The target is a DUF559 domain-containing protein from Microbacterium.

Target sequence: MESPKETETRLLIVDAGLPEPVVQHEVREGQRLVARIDLAYPQWKIAIEYEGDGHRTDAAQWRRDIQRQRELEDRGWIVIRLTQLDLMDGSGAFLGRLRRAVAMRQA

Starting antibody Fv, with its heavy (H:) and light (L:) chains each numbered sequentially: VH: EVQLQQSGAELVKPGASVKLSCTASGFTITSYLMHWVKQRPEQGLEWIGRINLKVDIIKYDPKFQGKATITADTSSNSAYLQLSSLTSEDTAVYYCSRQGYFTALDYWGQGTLVTVSA VL: DIQMTQSPSSLSASLGGKVTITCKASQDIYSSVAWYQHKPGKGPRLLIHYASTLQPGIPSRFSGSGSGRDYSFSISNLEPEDIATYYCLQYLLLSTFGGGTKLEIK

This is the structural model for those sequences.
Amino acid sequence: MESPKETETRLLIVDAGLPEPVVQHEVREGQRLVARIDLAYPQWKIAIEYEGDGHRTDAAQWRRDIQRQRELEDRGWIVIRLTQLDLMDGSGAFLGRLRRAVAMRQA
Amino acid sequence: EVQLQQSGAELVKPGASVKLSCTASGFTITSYLMHWVKQRPEQGLEWIGRINLKVDIIKYDPKFQGKATITADTSSNSAYLQLSSLTSEDTAVYYCSRQGYFTALDYWGQGTLVTVSA
Amino acid sequence: DIQMTQSPSSLSASLGGKVTITCKASQDIYSSVAWYQHKPGKGPRLLIHYASTLQPGIPSRFSGSGSGRDYSFSISNLEPEDIATYYCLQYLLLSTFGGGTKLEIK
């Protein structure tokens, strides 16, 4: 299920005229689930993930997020993380990072 | 092949309104941002605005708020630009264009000349 | 409300030479800049997007570079067909054209 912040992020992308990302995309090795990505462009291995306030106050969650990102990166994914600041005043910066990631995959 | 076919030249009087059309082929206008751009004689290109039919959002350059109205008709795969309260400042060539994914305005119409003359 | 300042407004160069045109944005645009060629009677032609990415079918003698607020566009080995007006466009959230550069070849 897509969280409210994941929905807000997806709509920012769509409002900018970019293709609809895949919601809750699963990365698997055989039957094993490696990760479930909030918003993804699987054709370019680009993961887009919202970082909530809980990451600032929960050390165990923070460690799990680092490991999850590492597993994705080991498999060739670009992981773009964004926070509430990106959704408020930083949407240009976020869209710029996204366009950069796509450009790197098309080069 | 992607094409944008614009309506023909217009000769109009000050104070009137005009509605320009842009018909797309080779893609559906619901899948891409559609833009309108103005070029006055001896002036550069000016971005007017865009319509996002996937979410029904229209955005304008502030200079064109109240002057320009962008609409679309998905059944005819066409976008429209209406210009109101015409003055000599509105004499220009008007272009429609499509914005490609992760890129800028990649396909353009041939342009429509609007001449405002008493 | 992003402004684009393009320079120079006109320039003249020799066949086979090289020219460089610049655009400065009023704020960071994260390489969301495109360059267009515009000839009378035709719609603008997209040459480069995302600061440096060449459109398919555009010769490699066209190039772009820059980051942040400062961007450049160059044409090398100038040919007679390059006579045109050139524009930058920022497309980060909304869009804004630079003032244009009229290129003549002597």

Nothing here was measured experimentally; all structures and effects on binding are computational predictions.

The first step changes L:tyrosine 91 to lysine in CDR-L3, where the ring lies against target Arg99 (target residues carry no prefix). The edit is computed to be strongly unfavorable, and the starting design remains the baseline. No reliable pose emerges, so the reason is a guess, but a positive charge beside an arginine would be a poor substitute for an aromatic face.

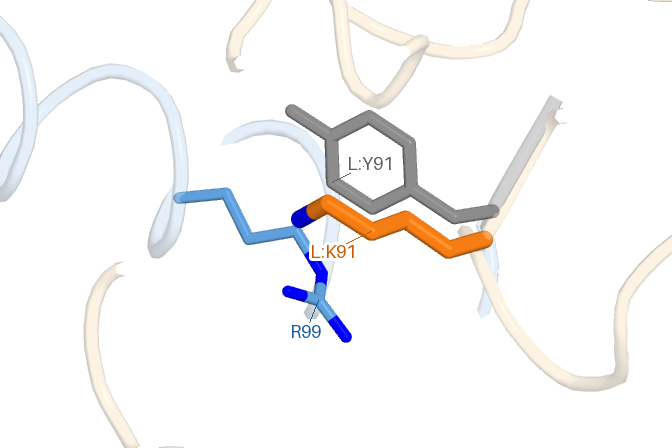
L:tyrosine 91 to lysine beside Arg99, with the old side chain gray, the new one orange and the target blue. Each close-up shows one of several predicted models, with close polar atoms joined by dashes; some don't hold up in repeat predictions, and the text doesn't count them.

Step 2 takes L:alanine 51 to leucine, at a CDR-L2 position with no persistent target contact. The design ranks higher and becomes the baseline. The leucine makes no lasting contact either, so any effect is presumably indirect. Elsewhere, H:Arg50 gains a salt bridge to Asp15 and H:Val55 settles against Leu11 and Val14, while a few contacts lapse, including that of L:Tyr50 with Arg100.

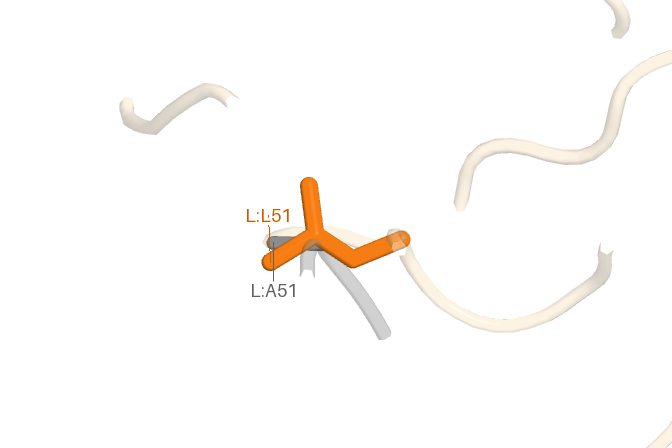
L:alanine 51 to leucine, with no target residue near enough to draw.

In CDR-L1, the next edit is L:tyrosine 30 to valine. The tyrosine covers Gly92, Ala93 and Gly96 on a target helix. Computed binding goes down sharply. Valine reaches only Gly96, and the hydrogen bond from L:Ser32 to Arg99 disappears. Such small residues leave a flat helical face, which probably suits a broad ring better than a short branch.

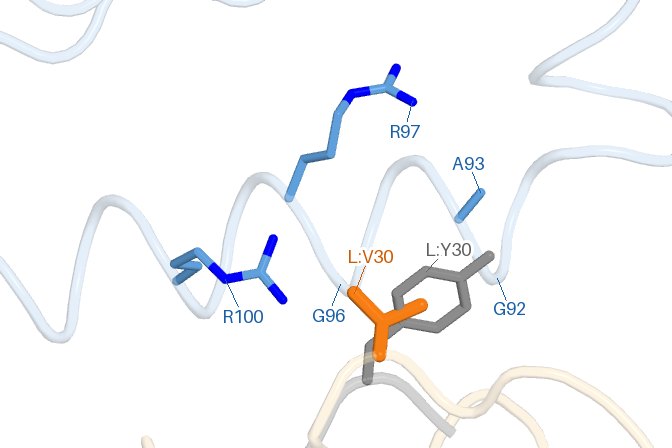
L:tyrosine 30 to valine near Gly92, Ala93 and Gly96.

Step 4 changes L:leucine 93 to threonine, where the leucine rests on Ser91, Gly92 and Leu95. The ranking is essentially unchanged, and the baseline stays. Threonine only grazes those residues, suggesting that close packing here contributes little.

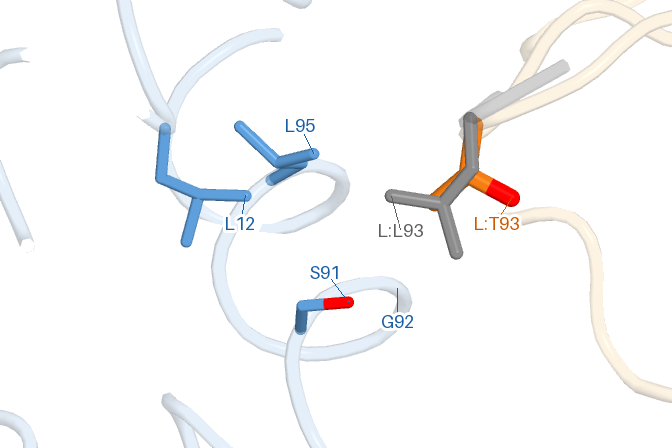
L:leucine 93 to threonine near Ser91, Gly92 and Leu95.

Starting again from that contact with Ser91, Gly92 and Leu95, step 5 takes L:leucine 93 to isoleucine. Computed binding holds level, so leucine stays. Isoleucine sits against Gly92 alone, which again points to a tolerant position.

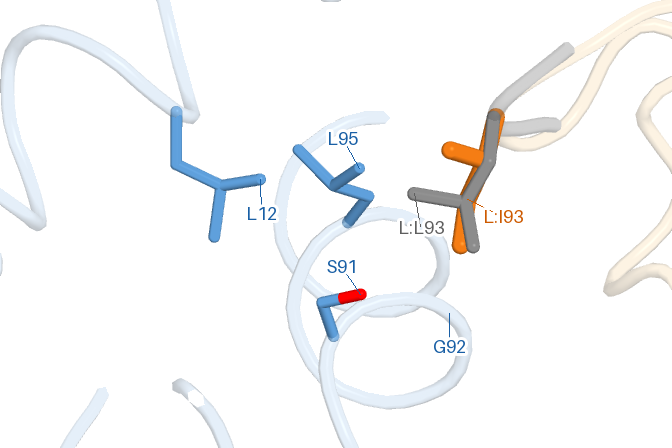
L:leucine 93 to isoleucine near Ser91, Gly92 and Leu95.

Over in CDR-H1, H:leucine 33 to glutamine replaces a side chain that just brushes Asp15 and Gly17. The edit is computed to be neutral and is not kept. Glutamine skims the stretch from Val14 to Gly17, and H:Asn52 regains a hydrogen bond to the Asp15 backbone. So loose a contact apparently accommodates an uncharged polar group.

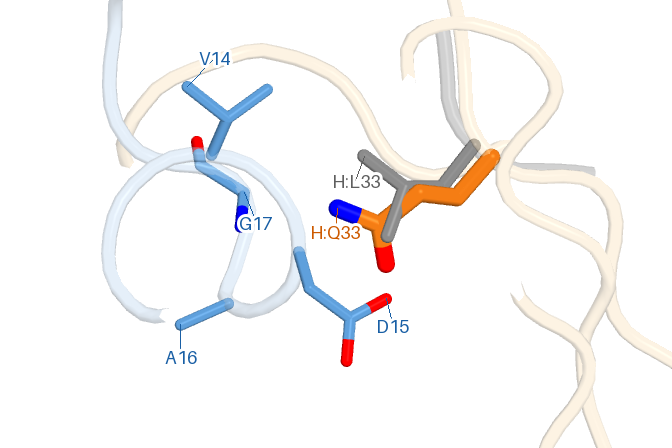
H:leucine 33 to glutamine beside Val14, Asp15, Ala16 and Gly17.

Step 7 is H:phenylalanine 102 to valine in CDR-H3, where the ring contacts the target's Leu18, Val102 and Gln106. This is predicted to diminish binding. The valine still meets target Val102 and Gln106 but loses Leu18, and the salt bridge from H:Arg50 to Asp15 goes too. It is probably too short to fill this largely hydrophobic site.

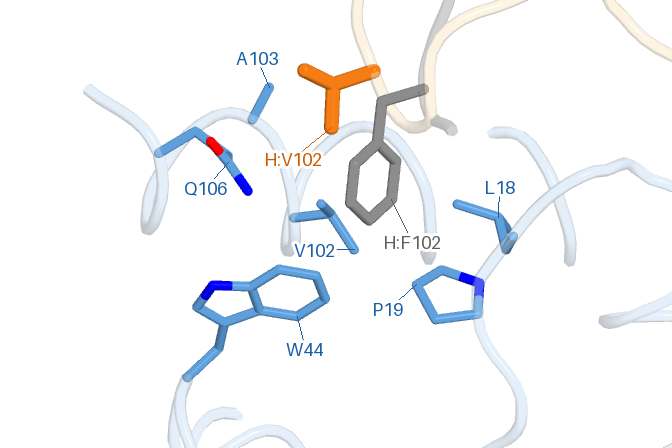
H:phenylalanine 102 to valine among the target's Leu18, Pro19, Trp44, Val102 and Gln106.

Next comes L:leucine 92 to aspartate. The leucine leans on target Gly92 while its backbone hydrogen-bonds to Arg99. The design ranks much lower. Aspartate keeps the backbone bond and even forms a salt bridge with Arg99, but the Gly92 contact is lost, as is the H:Arg50 salt bridge. The new ion pair likely cannot repay the lost packing and the cost of stripping water from a carboxylate.

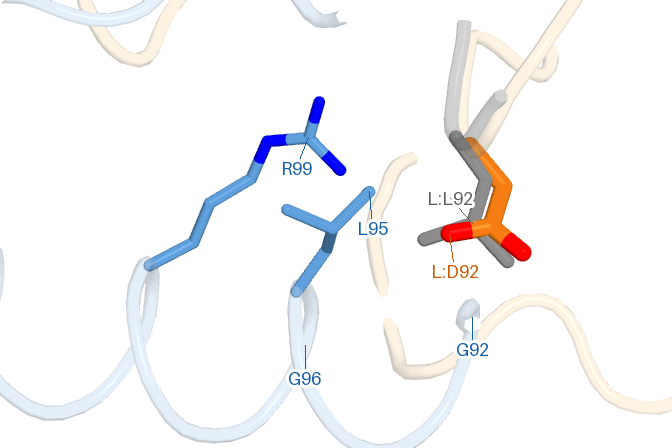
L:leucine 92 to aspartate near Gly92, Leu95, Gly96 and Arg99.

Step 9 changes H:asparagine 52 to lysine in CDR-H2, where the asparagine hydrogen-bonds to the backbone of Val14. Computed binding goes down a long way. Lysine merely lies against Val14, and both H:Lys54 and H:Val55 lose contacts. A compact amide seems to fit this exposed backbone at a helix end in a way that a long, charged chain cannot.

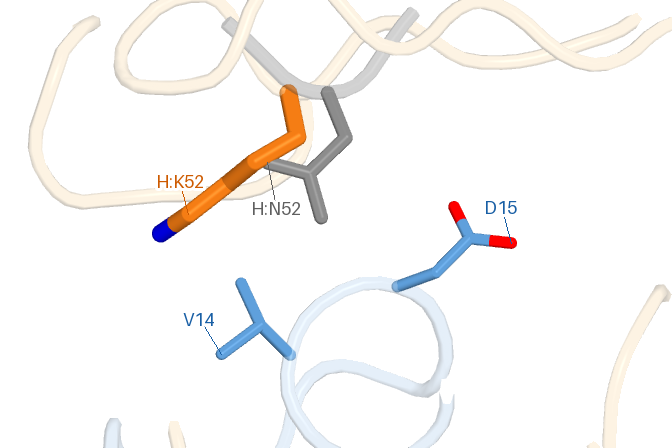
H:asparagine 52 to lysine beside Val14 and Asp15.

With H:leucine 33 to glutamate, step 10 returns to the light contact with Asp15 and Gly17. The edit is computed to be highly unfavorable, and the complex cannot be modelled with confidence. Since the similarly sized glutamine was tolerated, the likely cause is negative charge near Asp15 and the neighboring backbone carbonyls.

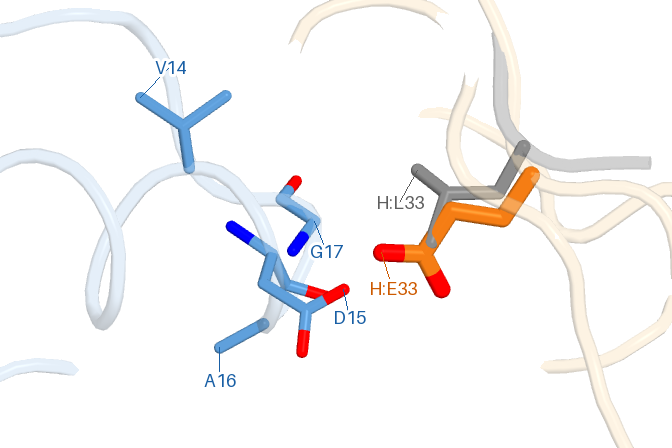
H:leucine 33 to glutamate beside Val14, Asp15, Ala16 and Gly17.

Step 11 takes H:valine 55 to alanine. The valine nestles against Leu11, Val14 and Asp15, and without it the design ranks lower. Alanine retains only a glancing contact with Val14, and the H:Arg50 salt bridge is lost. A lone methyl presumably leaves this hydrophobic patch poorly covered.

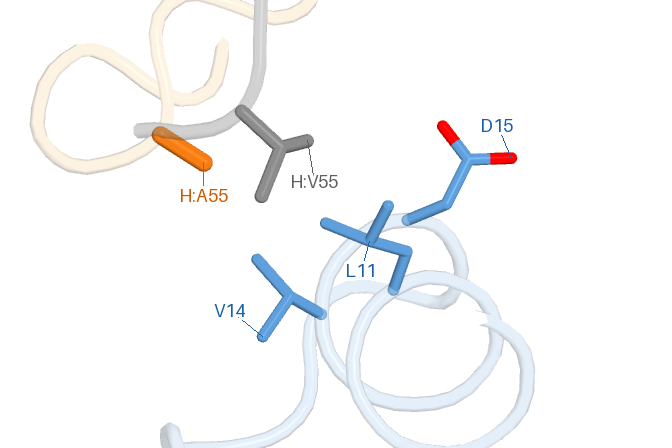
H:valine 55 to alanine against Leu11, Val14 and Asp15.

The same packing on Leu11, Val14 and Asp15 is at issue in H:valine 55 to asparagine. This edit is predicted to diminish binding greatly. Asparagine makes only faint contact with them, and H:Lys59 loses its salt bridge to Asp15. Taken with the alanine, this suggests the patch needs both bulk and nonpolar character.

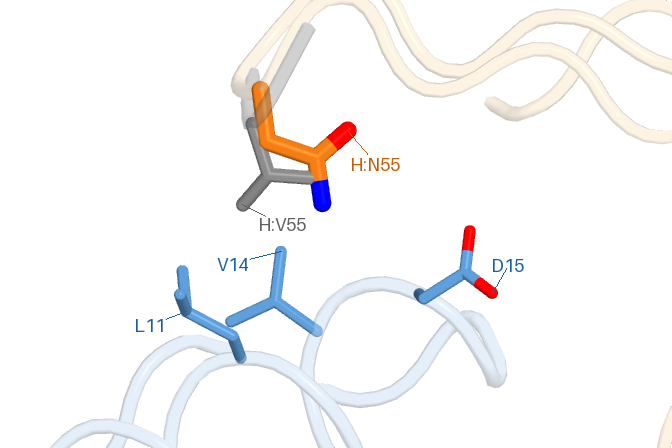
H:valine 55 to asparagine against Leu11, Val14 and Asp15.

Step 13 changes H:phenylalanine 102 to leucine, again replacing the ring that touches the target's Leu18, Val102 and Gln106. The edit is predicted to boost binding and joins L:Leu51 in the new baseline. Leucine fits against Pro19, Trp44 and target Val102. H:Asn52 recovers its bond to the Asp15 backbone, though L:Ser32 loses its bond to Arg99. Longer than valine and more pliable than a ring, leucine may simply match the pocket's shape better.

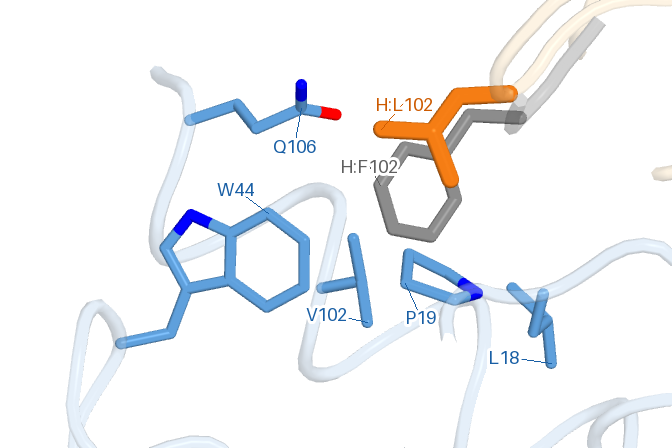
H:phenylalanine 102 to leucine among the target's Leu18, Pro19, Trp44, Val102 and Gln106.

In step 14 the edit is H:arginine 50 to threonine. The arginine holds Asp15 through both a salt bridge and a hydrogen bond to its backbone. Computed binding goes down. Threonine has no stable contact with the target, and L:Leu92 loses its backbone bond to Arg99. Arginine's reach and charge both seem useful here.

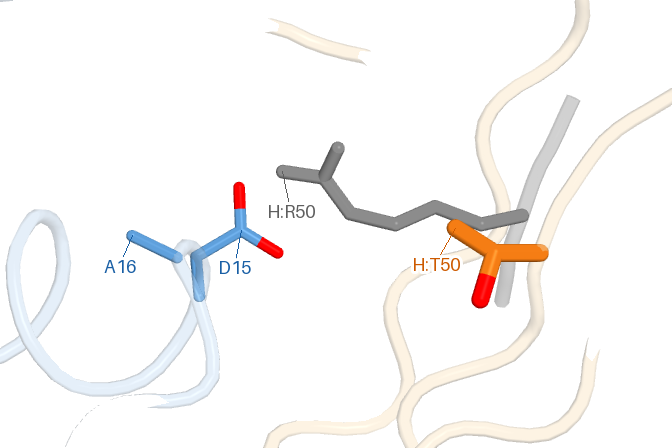
H:arginine 50 to threonine near Asp15 and Ala16.

L:serine 32 to threonine follows, at a residue that now only grazes Arg99. The design ranks about level with the baseline, which is retained. Threonine presses more closely on Arg99, but hydrogen bonds from H:Asn52 to the Asp15 backbone and from the L:Tyr91 backbone to Arg99 drop out, perhaps offsetting the gain.

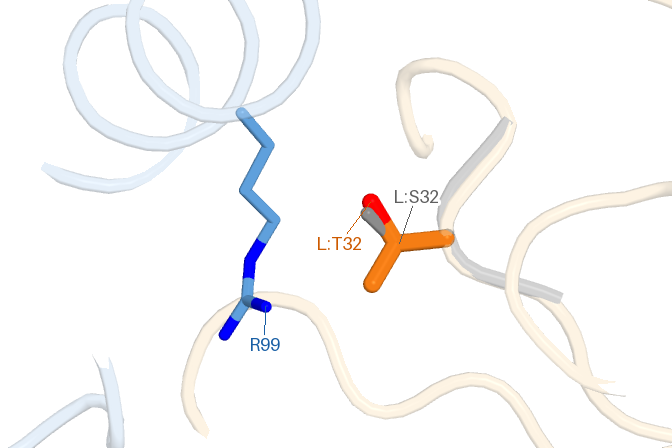
L:serine 32 to threonine beside Arg99.

Step 16 takes H:leucine 102 to tyrosine, where the leucine sits against the target's Pro19, Trp44 and Val102. It is computed to be very unfavorable. Tyrosine keeps those contacts and adds Gln106, while H:Asn52 loses its bond to Asp15. The contacts alone do not explain so large a drop; the bulkier ring and its hydroxyl may sit badly in a nonpolar pocket.

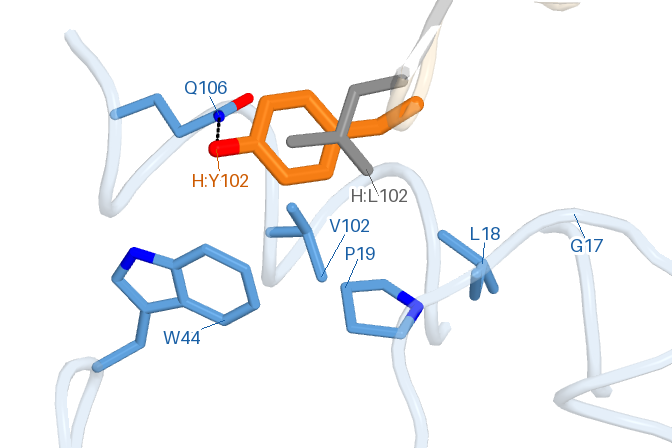
H:leucine 102 to tyrosine among the target's Pro19, Trp44, Val102 and Gln106.

Step 17 changes L:serine 32 to proline, revisiting the slight contact with Arg99. Computed binding hardly moves, and serine stays. Proline lies against Arg99, and H:Leu102 gains contact with Leu18 and a backbone hydrogen bond to Gly17, but the same bonds lapse as with threonine. A hydroxyl appears dispensable at this position.

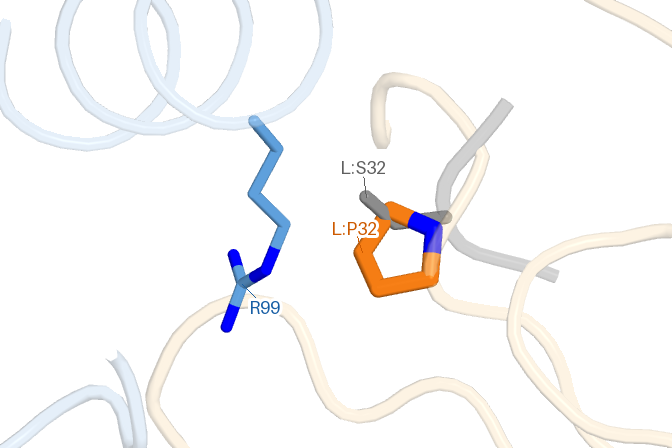
L:serine 32 to proline beside Arg99.

The best design is the baseline from step 13, carrying L:alanine 51 to leucine and H:phenylalanine 102 to leucine. It ranks far higher than the start, and its interface is predicted with confidence.

Final sequence: VH: EVQLQQSGAELVKPGASVKLSCTASGFTITSYLMHWVKQRPEQGLEWIGRINLKVDIIKYDPKFQGKATITADTSSNSAYLQLSSLTSEDTAVYYCSRQGYLTALDYWGQGTLVTVSA VL: DIQMTQSPSSLSASLGGKVTITCKASQDIYSSVAWYQHKPGKGPRLLIHYLSTLQPGIPSRFSGSGSGRDYSFSISNLEPEDIATYYCLQYLLLSTFGGGTKLEIK

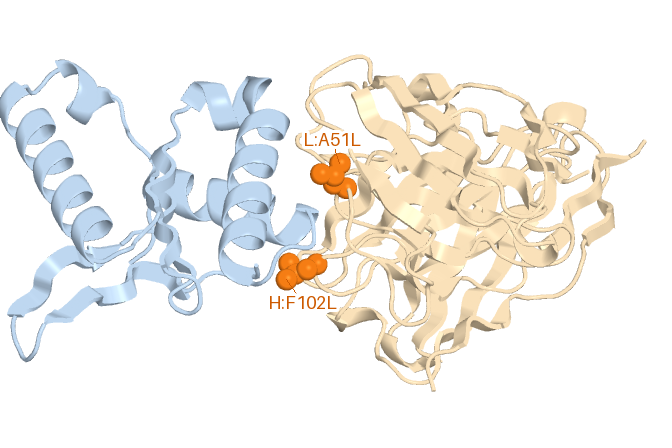
The final complex, with the target pale blue, the binder pale orange and the side chains that differ from the start as orange spheres.

Around Asp15, the predictions favor positive partners, H:Arg50 and H:Lys59, with a compact amide at H:Asn52 bonding to the backbone of Val14 and Asp15. Beside them, Leu11 and Val14 call for a branched hydrophobe such as H:Val55. The pocket formed by the target's Pro19, Trp44 and Val102 prefers the medium-sized H:Leu102 over a shorter or aromatic side chain.

On the helix bearing Gly92, Gly96 and Arg99, the predictions favor a broad ring at L:Tyr30 and nonpolar packing from L:Leu92, with the backbones of L:Tyr91 and L:Leu92 bonding to Arg99. L:Leu51 is favored without any steady target contact, while L:Ser32 and L:Leu93 tolerate the modest changes tried.

The edits to avoid, by these predictions, are those that bring like charges together (glutamate at H:33, lysine at L:91), put lysine at H:52, shrink H:Arg50, H:Val55 or L:Tyr30, or trade nonpolar packing for a polar group, even one that makes a salt bridge.